# An antibody Fv against an Aromatoleum phage-related protein

The target is a phage-related protein from Aromatoleum aromaticum, or possibly one domain of it. The site centres on a helical stretch, flanked by a strand and several loops.

Target sequence: MAAGRDLTNYQTTLIIGQMKTLRFVGSSLDDLQDFPADARRAAGFELFAVQRGLMPTDFKPMLAVGPGAYEIRLHVLGEWRVIYVARFEDAVYVLHAFQKKTQKTPKQDIELAARRYKQIGDRT

Starting Fv: VH: QVQLVQSGPEVKKPGASVKVSCKASGYIFKLYFMSWVRQAPGQGLEWLGWILAYYGLTNYAQKFQGRVTMTTDTSTSTASMELRSLRSDDTAVYYCARQELGLNKELGLLQLMYMDPWGQGTLVTVSS VL: DIQMTQSPVSLSASVGDRVTITCRASQSVGLNLNWYQQKPGRAPKLLIYYASKLQTGGPSRFSGRGSETEFSLTISSLQPEDFATYYCQQGYNMKVTFGQGTKLEIK

Modelled complex:
Amino acid sequence: MAAGRDLTNYQTTLIIGQMKTLRFVGSSLDDLQDFPADARRAAGFELFAVQRGLMPTDFKPMLAVGPGAYEIRLHVLGEWRVIYVARFEDAVYVLHAFQKKTQKTPKQDIELAARRYKQIGDRT
Amino acid sequence: QVQLVQSGPEVKKPGASVKVSCKASGYIFKLYFMSWVRQAPGQGLEWLGWILAYYGLTNYAQKFQGRVTMTTDTSTSTASMELRSLRSDDTAVYYCARQELGLNKELGLLQLMYMDPWGQGTLVTVSS
Amino acid sequence: DIQMTQSPVSLSASVGDRVTITCRASQSVGLNLNWYQQKPGRAPKLLIYYASKLQTGGPSRFSGRGSETEFSLTISSLQPEDFATYYCQQGYNMKVTFGQGTKLEIK
Repeated sequence: MAAGRDLTNYQTTLIIGQMKTLRFVGSSLDDLQDFPADARRAAGFELFAVQRGLMPTDFKPMLAVGPGAYEIRLHVLGEWRVIYVARFEDAVYVLHAFQKKTQKTPKQDIELAARRYKQIGDRT
Repeated sequence: QVQLVQSGPEVKKPGASVKVSCKASGYIFKLYFMSWVRQAPGQGLEWLGWILAYYGLTNYAQKFQGRVTMTTDTSTSTASMELRSLRSDDTAVYYCARQELGLNKELGLLQLMYMDPWGQGTLVTVSS
Repeated sequence: DIQMTQSPVSLSASVGDRVTITCRASQSVGLNLNWYQQKPGRAPKLLIYYASKLQTGGPSRFSGRGSETEFSLTISSLQPEDFATYYCQQGYNMKVTFGQGTKLEIK
């Protein structure tokens, strides 16, 4: 088998075989499920990629939330954000999902994600 | 209206390859999985794999690993499936189907959901 | 891999009958179970999704039940156009399997 011919197939198999589970902190799942359908689907695909160790297509580091925290930036039927952390071995933690109505991420959303980040540490 | 229109029937000899195409319309192509399913004469449905255009990711059923390649062209909203090293038992109708993504909350795992719509099917006949 | 077993493999019934087709998964799939109707020479058509939700435009005589490993599809009053093969399908863990199908024949 020529490596180049099957590279996409081989890469996909490896990516799928190294998947972390998703864990949703607080109301983050319900908030994500309240996104409009196409935005929710796009968020799902980004989280699917993150579970496999990939970075989102558009993201921002969220140092104020905690080490290894990132914000997925979605531009489908509006501006949507999903804050997550994937540096833990056991799971990708989804900390917060919300609609961005201003150019800056609201302080209250950052603070909520930071509180939820600390909950992960308290568990172990 | 959401539609999947497949390429026409194919007749091939053993050892050859076949490529079946599926043109999508009426929805945002990259926001769904495309699955391929076949049905041999008088038999049930057999899943070959899926492709996700959003990331160019594929997942193939174990039976077809090494023989199948799935691709997309987002500029034409077209998915394609190529099956190589054909055998007579590859004779079947091949379908593309748009597949939805869902979440299993208990496991924190994303999963495939239902398939809707399906293409009209493409008969591939493999005979000497 | 998750195996899906349908029962019965075939059945005959009269117009107006209530019929039930079952689908068993070899391990839990939660509510990830979908039903398709396929008429001869045609592509399968989504009928029930997420175990119990009727697809838009589907006849109300069709209903689905179940969770985990045990599922059923019920037709409350069989019509002549319901003769077809019915398949269950799961998509748990990003892989798909179908049941082997149940052929429904109208007497």

The structures and binding changes described here are all computed predictions, not measurements. Numbering runs sequentially along each chain. Binder residues are marked VH or VL, and the rest belong to the target.

At the start, CDR-H1 sits near Asp38 and Arg41, CDR-H2 covers Phe45, Glu46 and Phe48, and CDR-H3 reaches the strand at Leu22 and Phe24. Each variant is made from, and compared with, the best design so far, which I call the baseline.

## Between helix and strand

The first mutation is VH leucine 110 to phenylalanine, where the leucine rests on Leu22 and Phe48. If I had to sum up the prediction in a word, it'd be better, and this becomes the baseline. The ring keeps both partners and adds Gly44, Leu47 and Gln51. It may fill this largely nonpolar recess more fully than leucine, at least in this setting.

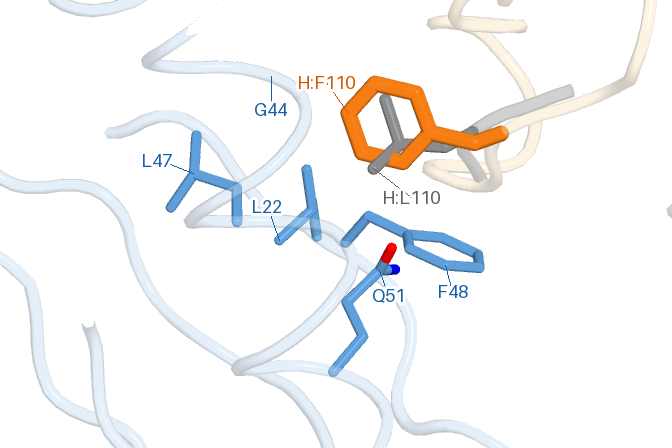
VH leucine 110 to phenylalanine near Leu22, Leu47 and Phe48, with the old side chain gray, the new one orange and target residues blue. Dashes in these pictures mark polar contacts in a single prediction; some don't hold up in repeat predictions, and the text doesn't count them.

## The surface around Phe45 and Glu46

Next come VH tyrosine 55 to leucine, leucine 57 to serine and glycine 108 to serine. VH Tyr55 hydrogen-bonds to Glu46 and the backbone of Met55 and Thr57, VH Leu57 touches Phe48 and Leu54, and VH Gly108 makes backbone hydrogen bonds to Leu22 and Gln51. The prediction is no gain, no loss, so the baseline stays. In a shifted pose, VH Leu55 lies on Phe48 and Ala49, VH Ser57 loses contact, and VH Ser108 still bonds to the Leu22 backbone. New packing perhaps offsets the lost contacts.

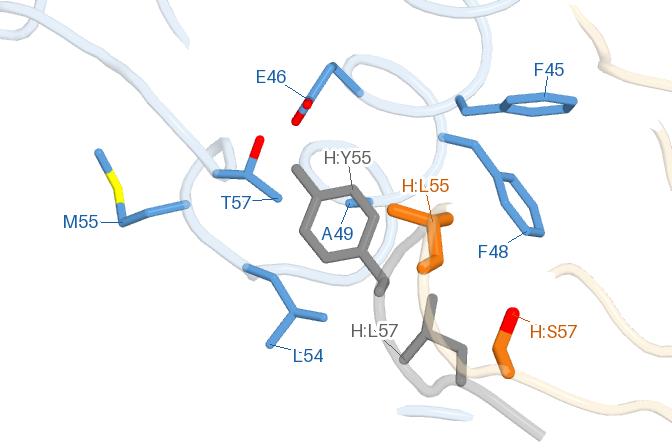
VH tyrosine 55 to leucine and leucine 57 to serine, with Glu46, Phe48, Ala49 and Leu54.

Another variant combines VH leucine 31 to phenylalanine, leucine 52 to aspartate and tyrosine 55 to arginine. VH Leu31 touches Asp38, Arg41 and Ala42, VH Leu52 touches Phe45, and VH Tyr55 bonds to Glu46. This variant is predicted to bind more avidly and becomes the baseline. VH Phe31 additionally reaches Val76, VH Asp52 stays against Phe45, and VH Arg55 forms a salt bridge with Glu46. Added nonpolar contact and charge pairing could both help, but I cannot separate them.

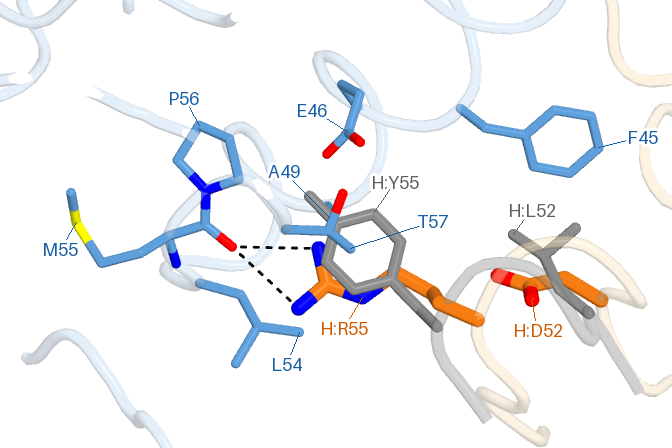
VH tyrosine 55 to arginine and leucine 52 to aspartate, with Phe45, Glu46 and Thr57.

Now take VH arginine 55 to lysine, leucine 101 to aspartate and phenylalanine 110 to lysine. The arginine pairs with Glu46, VH Leu101 covers Gly44, Phe45 and Phe48, and VH Phe110 occupies the recess by Leu22. In a word, the prediction is worse, and by a wide margin, so the baseline stands. The pose moves: VH Lys55 keeps the salt bridge, VH Asp101 pairs with Arg41, and VH Lys110 finds no stable partner. I suspect that charges are poor replacements for side chains covering a hydrophobic face.

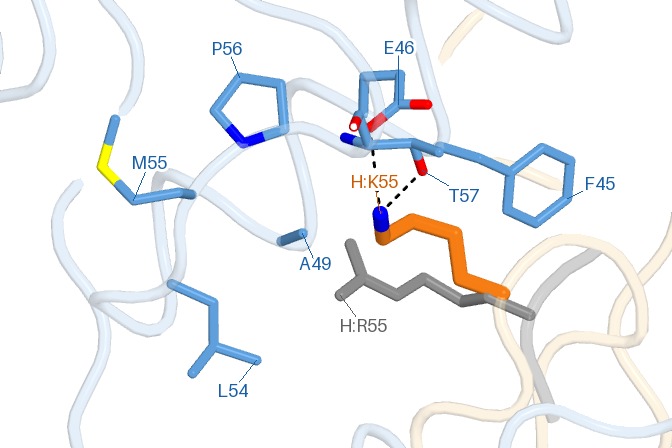
VH arginine 55 to lysine, with Glu46, Ala49 and Thr57.

## The charged edges and the strand

The following mutations are VH isoleucine 28 to threonine, arginine 55 to aspartate and leucine 103 to tyrosine. The isoleucine grazes Asp38, the arginine pairs with Glu46, and the leucine touches Phe24. This one is a keeper, predicted to bind better, and it is the new baseline. As the pose shifts, VH Thr28 hydrogen-bonds to Asp38, and VH Asp55 forms salt bridges with Arg5 and Arg52. VH Tyr103 lies across Leu22, Phe24 and Leu29 and bonds to the Leu22 backbone, while VH Glu100 gains a salt bridge with Arg40. The charge reversal is probably accommodated because this loop has both acidic and basic partners nearby, though no single mutation can claim the gain.

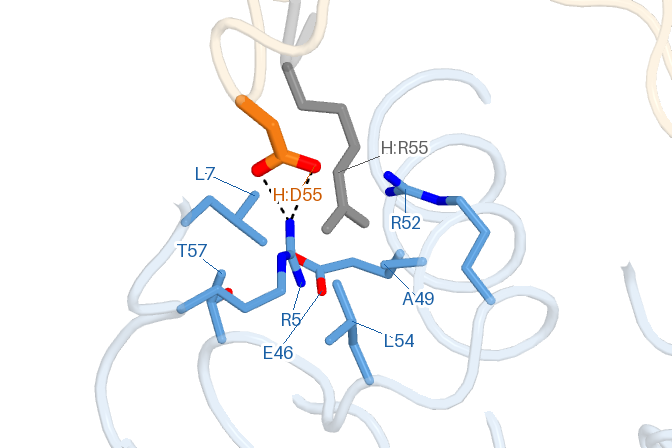
VH arginine 55 to aspartate, with Arg5, Leu7, Glu46 and Arg52.

Then come VH phenylalanine 31 to leucine, leucine 57 to alanine and tyrosine 103 to leucine. The phenylalanine reaches Val76, the leucine touches Phe48 and Arg52, and the tyrosine lies on the strand. The variant is expected to bind less avidly and is dropped. VH Leu31 misses Val76, VH Ala57 only brushes Thr12 and Arg52, and VH Leu103 loses Leu29 and the backbone bond. VH Glu100 also lets go of Arg40. The smaller side chains together probably cover too little surface.

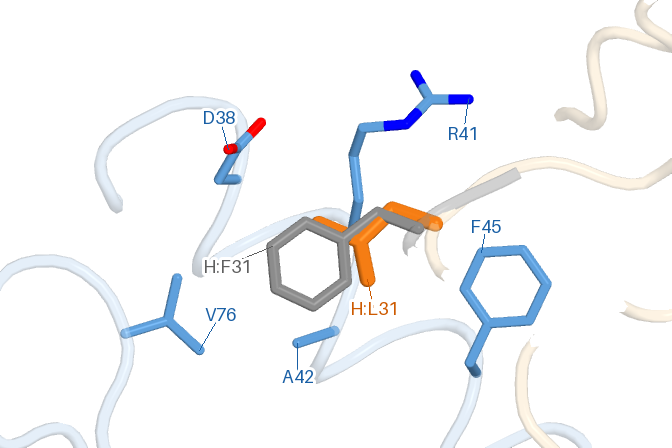
VH phenylalanine 31 to leucine, with Asp38, Arg41, Ala42 and Val76.

## The recess and the periphery

VH phenylalanine 110 to alanine removes the ring lying among Leu22, Gly44, Leu47, Phe48 and Gln51. My word for this prediction is neutral, and the baseline keeps its phenylalanine. The alanine merely grazes Met19, so the contacts do not explain the tolerance. Perhaps the rest of the interface now compensates.

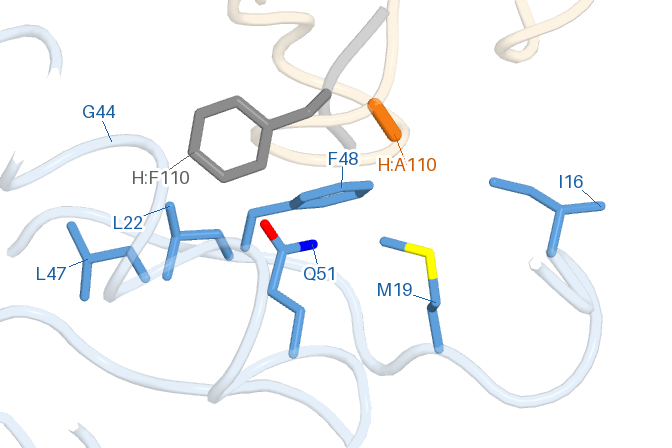
VH phenylalanine 110 to alanine, with Met19, Leu22, Leu47 and Phe48.

VH glycine 56 to serine alters a residue with no stable target contact. Predicted binding neither gains nor loses, and the baseline stays. The serine finds no partner either, presumably because it is too short to reach one.

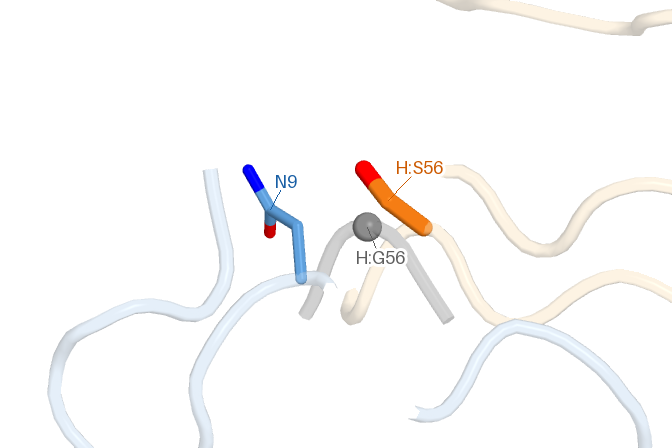
VH glycine 56 to serine, with Asn9.

VL asparagine 93 to glutamate changes a residue that just brushes Ile16. The variant is expected to bind about as well as the baseline and is not kept. Glutamate makes the same glancing contact, apparently with nothing to pair its charge with.

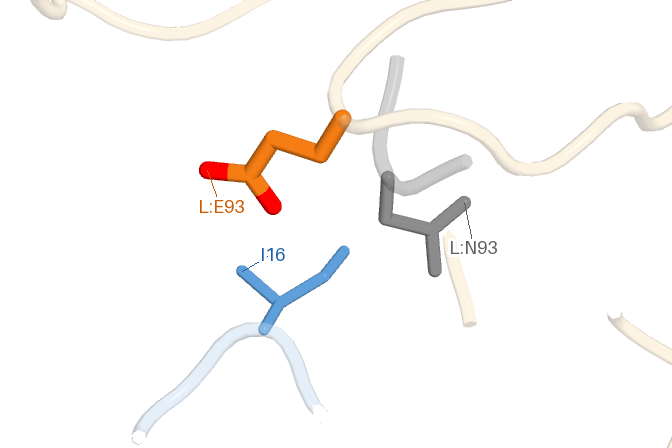
VL asparagine 93 to glutamate, with Ile16.

## CDR-H1 and its neighbouring loops

The next set is VH threonine 28 to lysine, phenylalanine 33 to histidine and leucine 109 to phenylalanine. The original residues contact Asp38, Phe45 and Ile16, respectively. Summed up, the prediction is far worse, and the baseline holds. No reliable bound arrangement emerges, so there are no new contacts to interpret and no way to assign the cause.

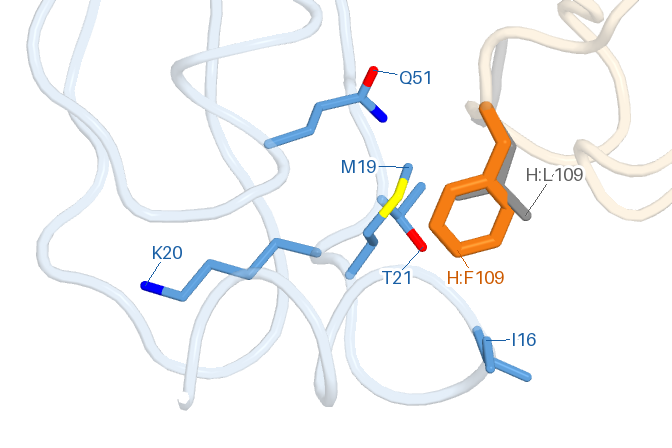
VH leucine 109 to phenylalanine, with Ile16, Met19 and Thr21.

Consider VH threonine 28 to arginine, glycine 56 to serine and leucine 57 to tryptophan. The threonine bonds to Asp38, the glycine has no steady partner, and the leucine touches Phe48 and Arg52. Again the computed result is no gain, no loss, and nothing carries forward. VH Arg28 rests against Asp38 without the hydrogen bond, VH Ser56 stays free, and VH Trp57 adds Leu7, Ala49 and Leu54. Either these effects cancel or neither matters much.

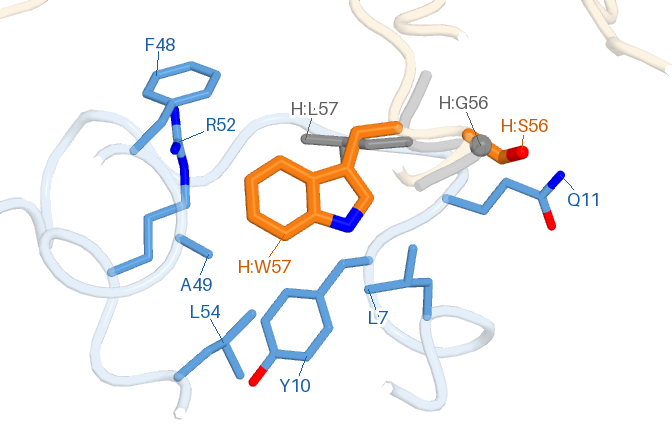
VH leucine 57 to tryptophan and glycine 56 to serine, with Leu7, Phe48, Arg52 and Leu54.

Another variant carries VH phenylalanine 31 to tryptophan, tyrosine 32 to aspartate and leucine 57 to isoleucine. VH Phe31 spans Asp38 to Val76, VH Tyr32 both rests on and hydrogen-bonds to Arg41, and VH Leu57 meets Phe48 and Arg52. It is predicted to bind far less avidly and is discarded. In the shifted pose, VH Trp31 moves onto Phe45, VH Asp32 pairs with Arg41, and VH Ile57 scarcely reaches Arg52. The links to Asp38 and Arg5 break, and VH Arg98 comes close to Arg41. That repulsion and the lost contacts may outweigh the new salt bridges.

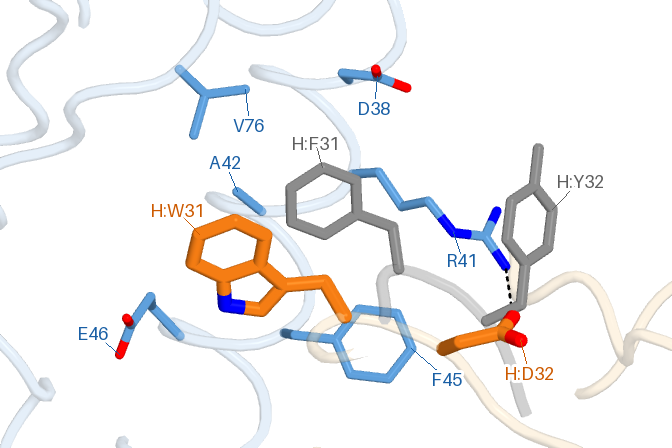
VH phenylalanine 31 to tryptophan and tyrosine 32 to aspartate, with Asp38, Arg41, Phe45 and Val76.

## Around Phe45 and Phe48

Here the mutations are VH phenylalanine 33 to leucine, VL tyrosine 92 to glycine and VL methionine 94 to glutamine. The phenylalanine sits on Phe45, the tyrosine grazes Ile16, and the methionine touches Leu14 and Phe48. In a word, predicted binding is worse, so the baseline remains. VH Leu33 keeps Phe45, VL Gly92 loses contact, and VL Gln94 gives up Leu14 but touches Met19 and bonds to Arg52. The pose shifts and loses its links to Asp38 and Arg40, which may account for the decline.

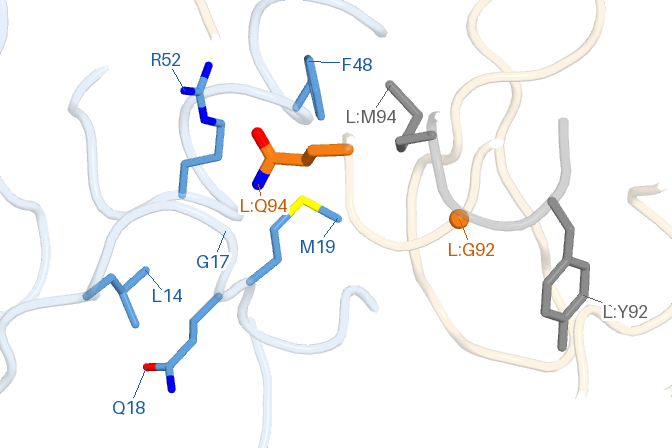
VL methionine 94 to glutamine and tyrosine 92 to glycine, with Leu14, Met19, Phe48 and Arg52.

We also have VH phenylalanine 33 to tryptophan, tyrosine 54 to isoleucine and glycine 56 to tyrosine. VH Phe33 touches Phe45, VH Tyr54 covers Ala42 and Phe45 while bonding to Glu46, and VH Gly56 has no steady contact. This one is a drop, predicted to bind worse. VH Trp33 adds Phe48 and VH Tyr56 reaches Thr8, Asn9 and Thr12, but VH Ile54 retains only Phe45. VH Glu100 again loses Arg40. The new contacts probably fail to replace those lost along the helix.

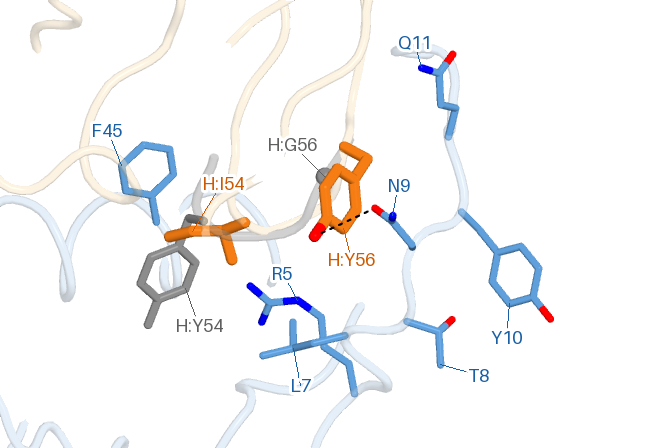
VH tyrosine 54 to isoleucine and glycine 56 to tyrosine, with Thr8, Asn9 and Phe45.

## The complete interface

The best design is the baseline carrying VH Thr28, Phe31, Asp52, Asp55, Tyr103 and Phe110. It is predicted to bind far better than the starting Fv, and its interface is modelled with confidence.

Final Fv: VH: QVQLVQSGPEVKKPGASVKVSCKASGYTFKFYFMSWVRQAPGQGLEWLGWIDAYDGLTNYAQKFQGRVTMTTDTSTSTASMELRSLRSDDTAVYYCARQELGYNKELGLFQLMYMDPWGQGTLVTVSS VL: DIQMTQSPVSLSASVGDRVTITCRASQSVGLNLNWYQQKPGRAPKLLIYYASKLQTGGPSRFSGRGSETEFSLTISSLQPEDFATYYCQQGYNMKVTFGQGTKLEIK

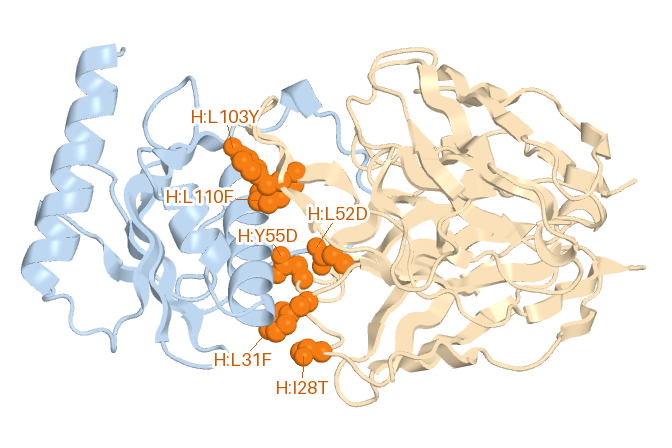
The whole final complex, with the target pale blue, the binder pale orange and side chains that differ from the start as orange spheres.

The predictions favor a hydrophobic centre with polar partners around it. VH Phe33, Tyr54 and Leu101 cover the helical face at Phe45, with VL Met94 beside Phe48. Aromatics at VH 31 and 103 extend the contact to Val76 and the strand. At the edges, acidic VH Asp55 meets Arg5 and Arg52, VH Glu100 meets Arg40 and Arg41, and the hydroxyl-bearing VH Thr28, Tyr32 and Tyr54 bond to Asp38, Arg41 and Glu46. Most of these preferences are inferred from combined mutations.

Phenylalanine at VH 110 improves on leucine early, although alanine is later tolerated. VH 56, VH 57 and VL 93 offer some latitude. The predictions argue against charging the hydrophobic CDR-H3 positions, replacing VH Tyr32, Phe33 or Tyr54, or gaining a new contact at the cost of the existing polar network.